Target, a Spirosoma response regulator (possibly a single domain of it): MDDFNPPPATNRRTIQRTRILLIDDNPDQCDIIQTVLHDCMPEVDLSIASTGESAFNQLRHCLDAKQVLPRLILLDLYLPLAEDGFRIIEQAKSSDSPYRLVPITLLSQSVRQPDVQRGYDLGANSYIAKPTSYAQWLLYMESLRDYWWHTVTPPPG

Starting design, a 66-residue minibinder: QEENREYIEQFILDFVIKFANAKVQGEKITEEEIDSFLSRAKRQLEEYGDTGYTLESFKALIKRLQ

In silico complex, binder last:
Amino acid sequence: MDDFNPPPATNRRTIQRTRILLIDDNPDQCDIIQTVLHDCMPEVDLSIASTGESAFNQLRHCLDAKQVLPRLILLDLYLPLAEDGFRIIEQAKSSDSPYRLVPITLLSQSVRQPDVQRGYDLGANSYIAKPTSYAQWLLYMESLRDYWWHTVTPPPG
Amino acid sequence: QEENREYIEQFILDFVIKFANAKVQGEKITEEEIDSFLSRAKRQLEEYGDTGYTLESFKALIKRLQ
């Protein structure tokens, strides 16, 4: 219970209840990411969706409950097919979508340019070449932690 | 103003992930890549005002990531 903080009265961002939405149908990978985040950034809430339907249900719930949207979507492109991942990007980034400003980082095992490039063309913001080890995942998450520190508490001007 | 800040933060995230990719692969981000990032950051700051970010913010970020 100690890790729940109500939203502040102002519209200030805090790191205490930042949420990441992981869209990934591989439970072993979800477990690794959850473990790394817990070790590296225990104050960040990880939400997991194994399908696009579940992901958009969770996003809609955030809007309906007037909760802050996730700060980042981690999207495994193959769910189980790349076309499933492309559909999610397309829906989230459409011009009428309330989620169009939520960044999407693709998780891809392949360095194949066409799939990653198509993801970018549909509106994905970045990609991660899926790590094979806890240590490599930790390097990515430490970089994300440094990002969140910087965006939550900007340096003095 | 909140939307401007979100655009800047998306730009930051893209660079952070590129840095992390290079680090995982045992590569360094080159001075040319850093200069390109800072040039793009300056343009983002000119386009998206009143965000609390400055060019010094981006230089500080690069220092933290290295």

The site spanned a target helix carrying Y140, S143, L144 and Y147, the neighboring strand at S126 to I128, and loops at R100 to P103 and around T151. The binder laid helix 1 across this surface, with helix 3 alongside. Below, mutations and residue numbers up to 66 refer to the binder unless marked otherwise, and higher numbers refer to the target. The parent is the best design going into a round.

All structures and binding effects are model predictions, so experiments might show something different.

## Round 1: E9R

E9R was predicted to be neutral, and the starting design remained the parent. Arginine kept this helix 1 position's backbone hydrogen bond to Y147 and its packing on T151, and added a hydrogen bond to the T151 backbone. The retained contacts did not require a particular charge, which may be why the reversal was tolerated.

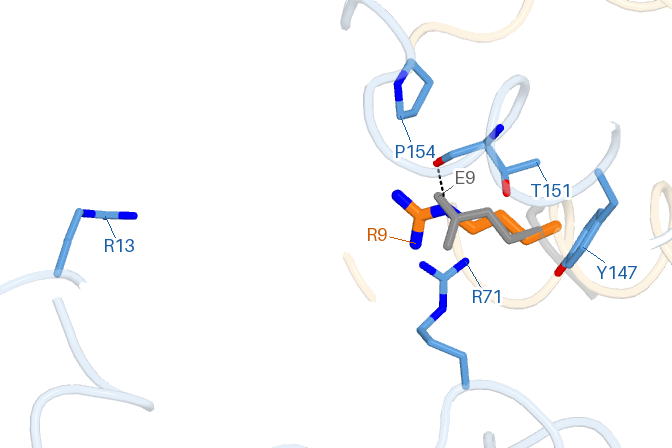
E9R near target R71, Y147 and T151, with the old side chain gray, the new one orange and target residues blue. Throughout, dashed lines are the polar contacts of just the one model drawn; the text goes by what most predictions agree on, which may be fewer bonds.

## Round 2: L13M

L13M was predicted to bind far worse. L13, in helix 1, packed against P103 and Y147. Methionine kept both and reached W148, but E3 lost its salt bridge to R100, and E3 and E6 came off L101. The longer side chain may have unseated the start of the helix.

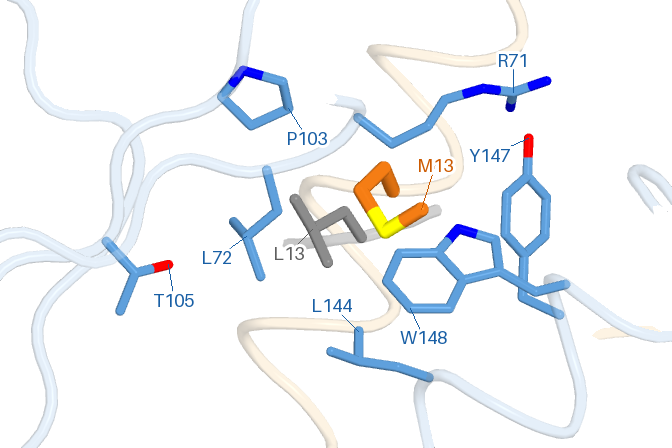
L13M with target P103, Y147 and W148.

## Round 3: I12V/F19L

I12V/F19L was a predicted gain and became the parent. Both sit in helix 1, where V12 packed on Y147 as isoleucine had, while neither residue at 19 made steady target contact. The pose shifted, bringing L61 against Y147 and L65 against S143, though E9 lost its backbone hydrogen bond. Smaller side chains may have let helix 3 settle closer, but neither mutation can be credited alone.

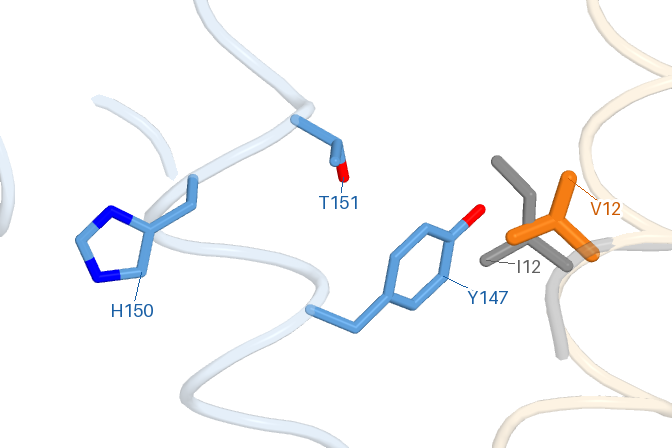
I12V beside target Y147, H150 and T151.

## Round 4: I17F

I17F was predicted to bind better and was carried forward. In the parent, this helix 1 isoleucine touched S126 and I128. Phenylalanine packed on T105, I128, Y140 and L144, suggesting that its ring filled the largely hydrophobic space between the target's strands and helix more completely. E9 also gained a hydrogen bond and packing with Y147.

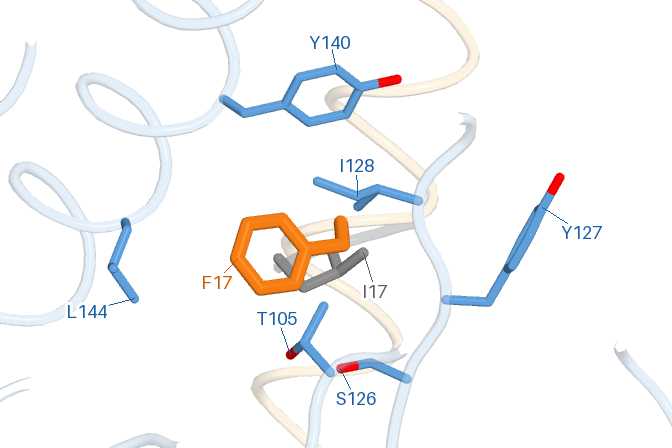
I17F among target T105, I128, Y140 and L144.

## Round 5: L13N

L13N was a large predicted loss. The model could no longer place the binder with confidence, so no new contacts could be read. Asparagine is close to leucine in size but polar, and probably suited the nonpolar surfaces of P103 and Y147 poorly.

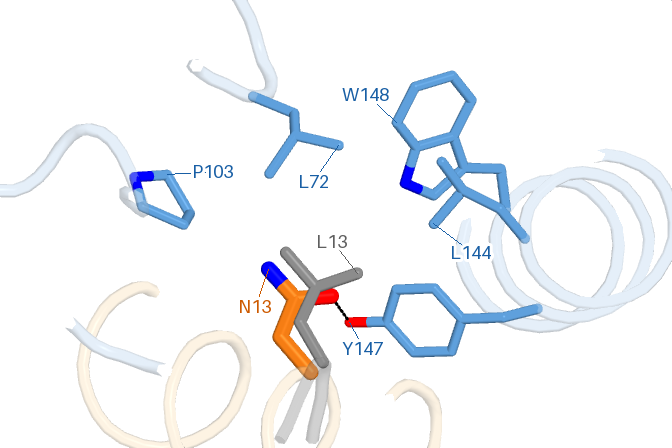
L13N with target L72, P103 and Y147.

## Round 6: G49P/S57K

G49P/S57K was predicted to be beneficial, and both mutations joined the parent. S57, in helix 3, had only grazed T151, whereas the longer lysine packed against it and hydrogen-bonded to T153. The G52 backbone also bonded to T153, while L61 left T151. Loop position 49 had no steady target contact before or after. Proline may have stiffened that loop, but its contribution cannot be separated from the lysine's.

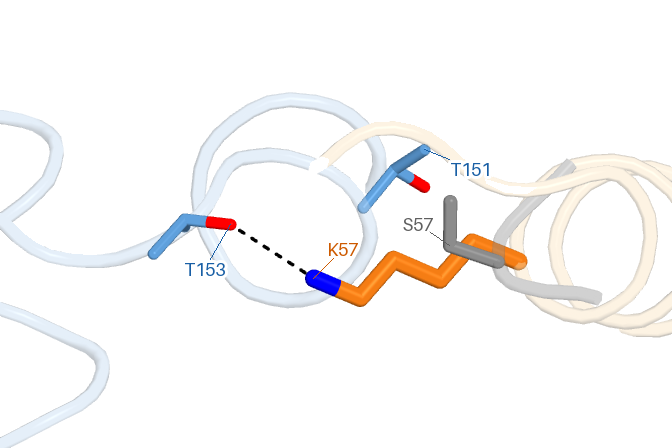
S57K next to target T151 and T153.

## Round 7: L61V/L65F

L61V/L65F was predicted to bind worse. In helix 3, valine lost the contact that L61 had made with Y147, and F65 packed on Y147 instead of S143. E9 lost its hydrogen bonds to Y147 and W148. Moving bulk along the helix apparently disturbed the fit around Y147, though either mutation could be responsible.

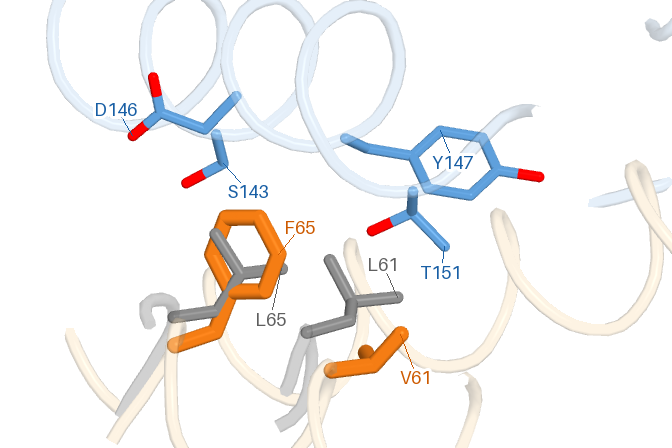
L61V/L65F with target S143, D146 and Y147.

## Round 8: R5L

R5L was expected to hurt binding. Neither arginine nor leucine at this helix 1 position touched the target steadily in this background. Q10 traded a hydrogen bond to K93 for one to the L101 backbone, but the contacts offered no clear explanation.

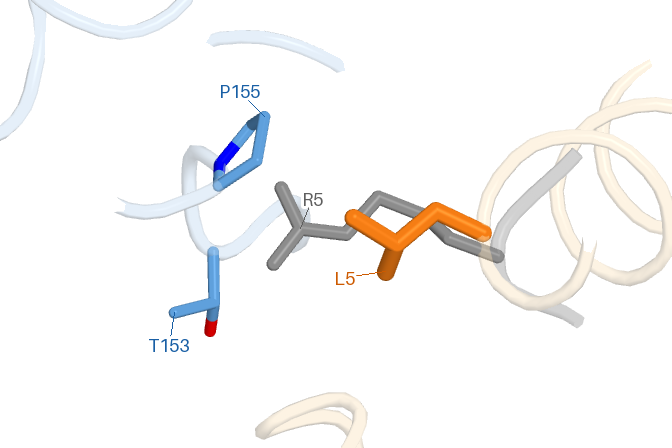
R5L near target T153 and P155.

## Round 9: F17I

Reverting with F17I was a predicted loss. Isoleucine held on to S126 and L144 but gave up T105, I128 and Y140, and E9 lost its side-chain hydrogen bonds to Y147 and W148. A new R64 salt bridge to D146 did not compensate. This supported the idea that the space needs the larger ring.

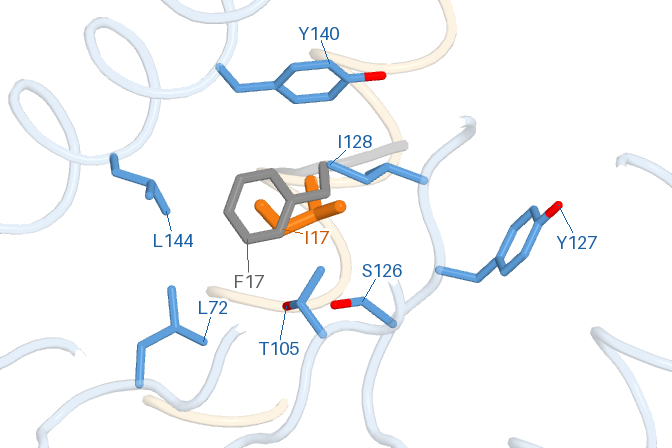
F17I with target T105, S126, I128, Y140 and L144.

## Round 10: L61F

L61F was predicted to be strongly deleterious. Phenylalanine kept the Y147 contact and added D146, while R64 stopped packing on D146. Unlike position 17, this spot seemed to have little room for a ring, although the modest contact changes did not fully explain so large an effect.

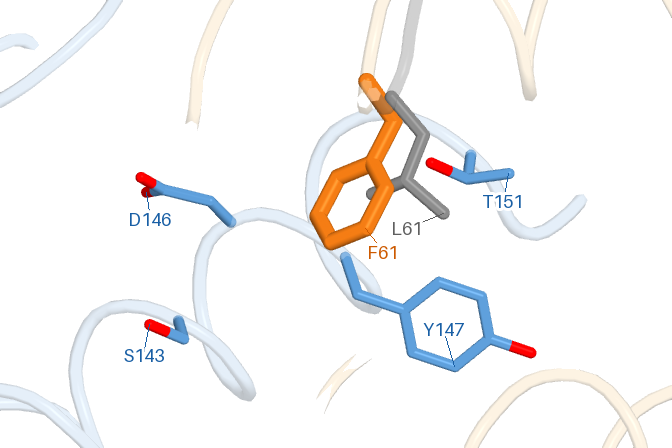
L61F against target D146 and Y147.

## Round 11: F17R

F17R was predicted to bind much worse. Arginine packed on L72, T105 and S126 and hydrogen-bonded to the latter two, but abandoned I128, Y140 and L144. E3, E6 and Y7 all lost L101. The new bonds probably could not repay the cost of burying a charge and losing the aromatic packing.

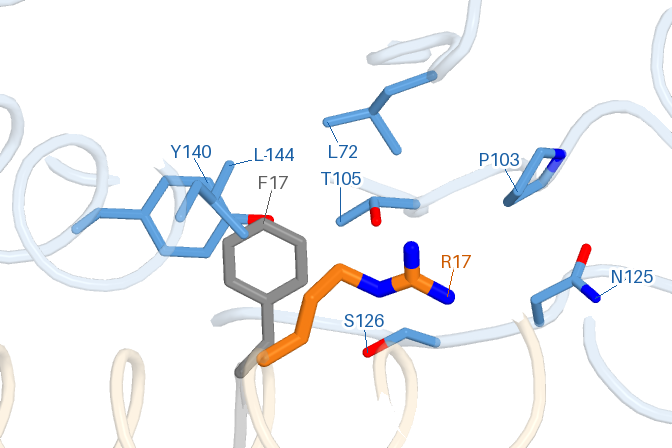
F17R among target L72, T105, S126 and L144.

## Round 12: Y53F/L65M

Y53F/L65M was predicted to be deleterious. In the binder's loop, F53 kept the packing on Y147, T151 and V152 but lacked the hydroxyl that had bonded to Y147. M65 touched S143 just as leucine had, and R64 gained polar contacts with D146 and T151. The missing hydroxyl is a plausible cause, though it was not tested alone.

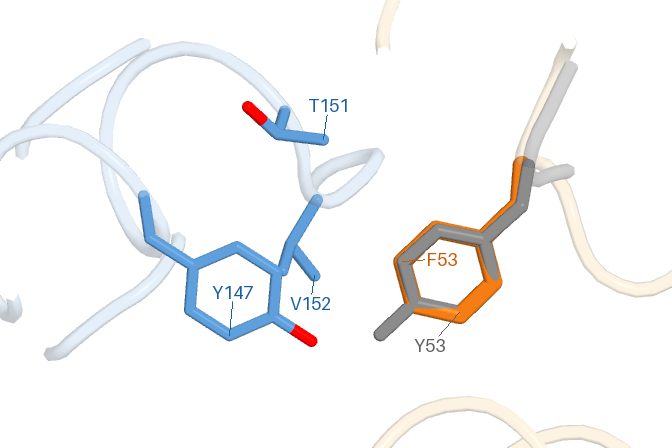
Y53F with target Y147, T151 and V152.

## Round 13: E6Q/N21D

E6Q/N21D brought a large predicted loss. Both are in helix 1, and Q6 still packed on L101. D21 kept its contacts with Y140 but lost I128 and the hydrogen bonds to the Y127 and A129 backbone. Aspartate cannot donate to a backbone carbonyl as asparagine can, making it the likelier culprit of the pair. E9 also lost its bonds to Y147 and W148.

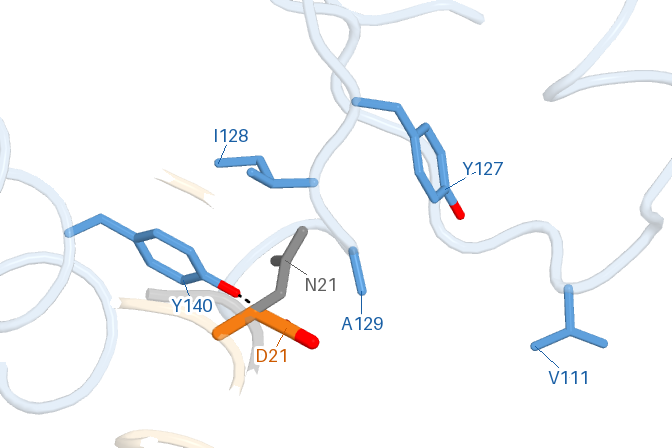
N21D beside target Y127, I128, A129 and Y140.

## Round 14: V12D/V24I

V12D/V24I was expected to hurt badly. Near the far end of helix 1, I24 kept valine's contacts with Q136, L139 and Y140. D12 lost its hold on Y147, as did E9, and the salt bridge between E3 and R100 broke. A carboxylate is a poor partner for an aromatic face, so suspicion falls on V12D, without a single mutant to confirm it.

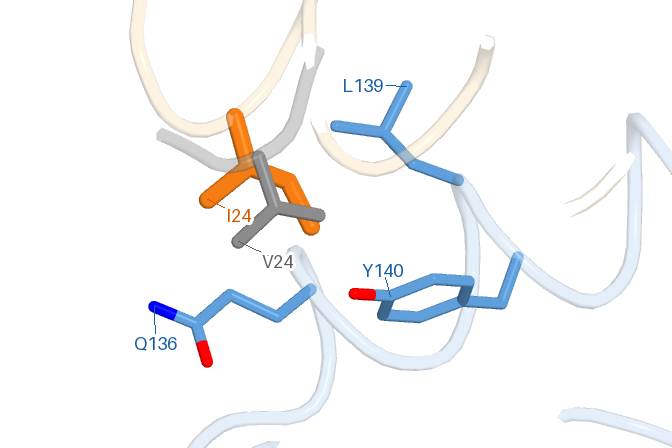
V24I against target Q136, L139 and Y140.

## Round 15: L13V

L13V was predicted to bind worse. Where leucine had packed on P103 and Y147, valine only brushed L72, T105, S126 and Y147, and D14 stopped packing on Y120. Valine was probably too short to fill the space. Together with methionine and asparagine, it suggested that shape matters here as well as hydrophobicity.

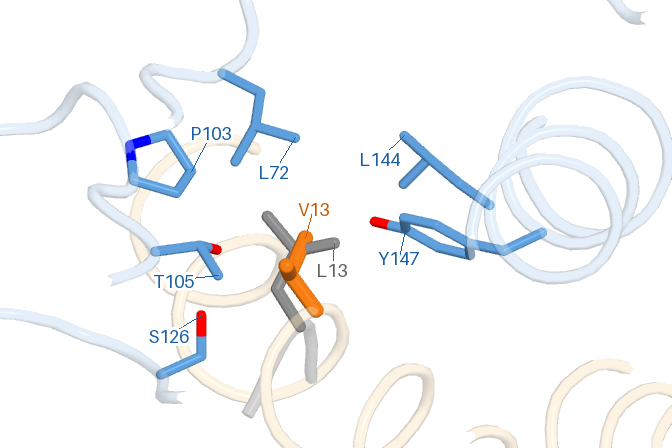
L13V among target L72, P103, T105 and Y147.

## Round 16: L61D

For L61D, the predicted loss was large. Aspartate left Y147 and made only slight contact with H150, while E9 lost Y147 and its salt bridge to R71. A short, charged side chain presumably could not replace leucine's nonpolar cover over the tyrosine.

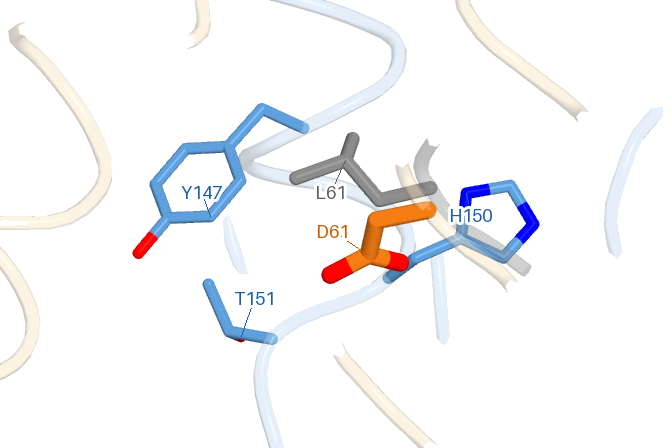
L61D near target Y147, H150 and T151.

## Round 17: E9M/L13G

E9M/L13G was predicted to bind far worse, in a different pose. Methionine packed on Y147 but could not reproduce glutamate's salt bridge to R71 or its hydrogen bonds to Y147 and W148. G13, with no side chain, lost P103 and scarcely reached Y147. Glycine also tends to destabilize helices, so both mutations may have contributed.

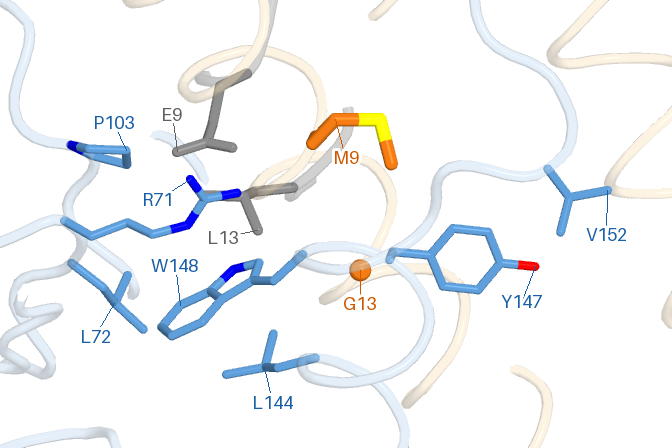
E9M/L13G with target R71, P103, Y147 and W148.

## Round 18: V16Y

V16Y was predicted to be deleterious. This helix 1 valine had sat against S143 and Y147. Tyrosine kept Y147 but swapped S143 for D146, and E9 lost its side-chain contacts with R71 and Y147. The ring was probably too bulky for the gap against the target helix.

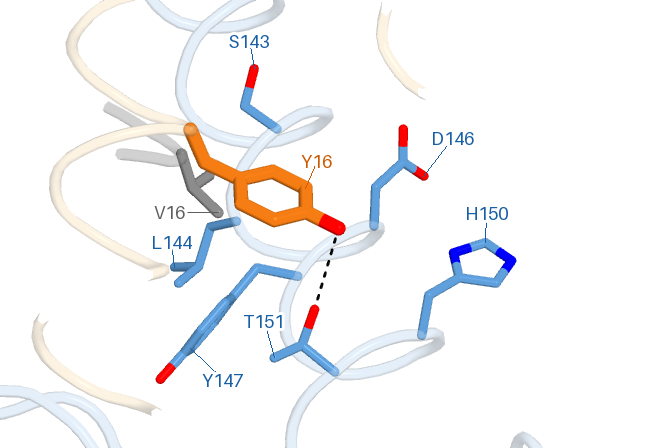
V16Y beside target S143, D146 and Y147.

## The final design

The best design came from round 6 and carried I12V/I17F/F19L/G49P/S57K. It was predicted to bind far better than the starting design, with a confidently modelled interface.

Final sequence: QEENREYIEQFVLDFVFKLANAKVQGEKITEEEIDSFLSRAKRQLEEYPDTGYTLEKFKALIKRLQ

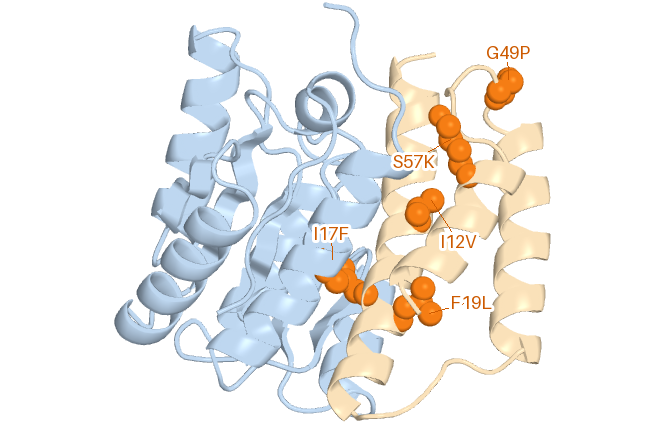
The final complex, with the target pale blue, the binder pale orange and side chains that differ from the start as orange spheres.

## What this target wants

The predictions favored a closely fitted hydrophobic core. Binder position 17 did best with phenylalanine, which reached T105, I128, Y140 and L144 together. Around target Y147, they favored leucine at 13 and 61 and small nonpolar side chains at 12 and 16. Every replacement of L13 was a predicted loss. A20 and V24 extended the packing over Y140.

Around that core, the favored design used well-placed polar groups: N21 against the backbone of the target strand, E9 with R71, Y147 and W148, the Y53 hydroxyl with Y147, and K57 with T153. Evidence for these is less direct, since it came from paired mutations, and E9R was neutral before that glutamate's network had formed.

The predictions argued against charged or polar side chains in the core, large rings at 16 or 61, and smaller residues at 13 or 17. They also favored keeping R5, despite its lack of steady contact. Extra contacts at a mutated position were a poor guide on their own, especially when neighbors lost their hold on Y147 or L101.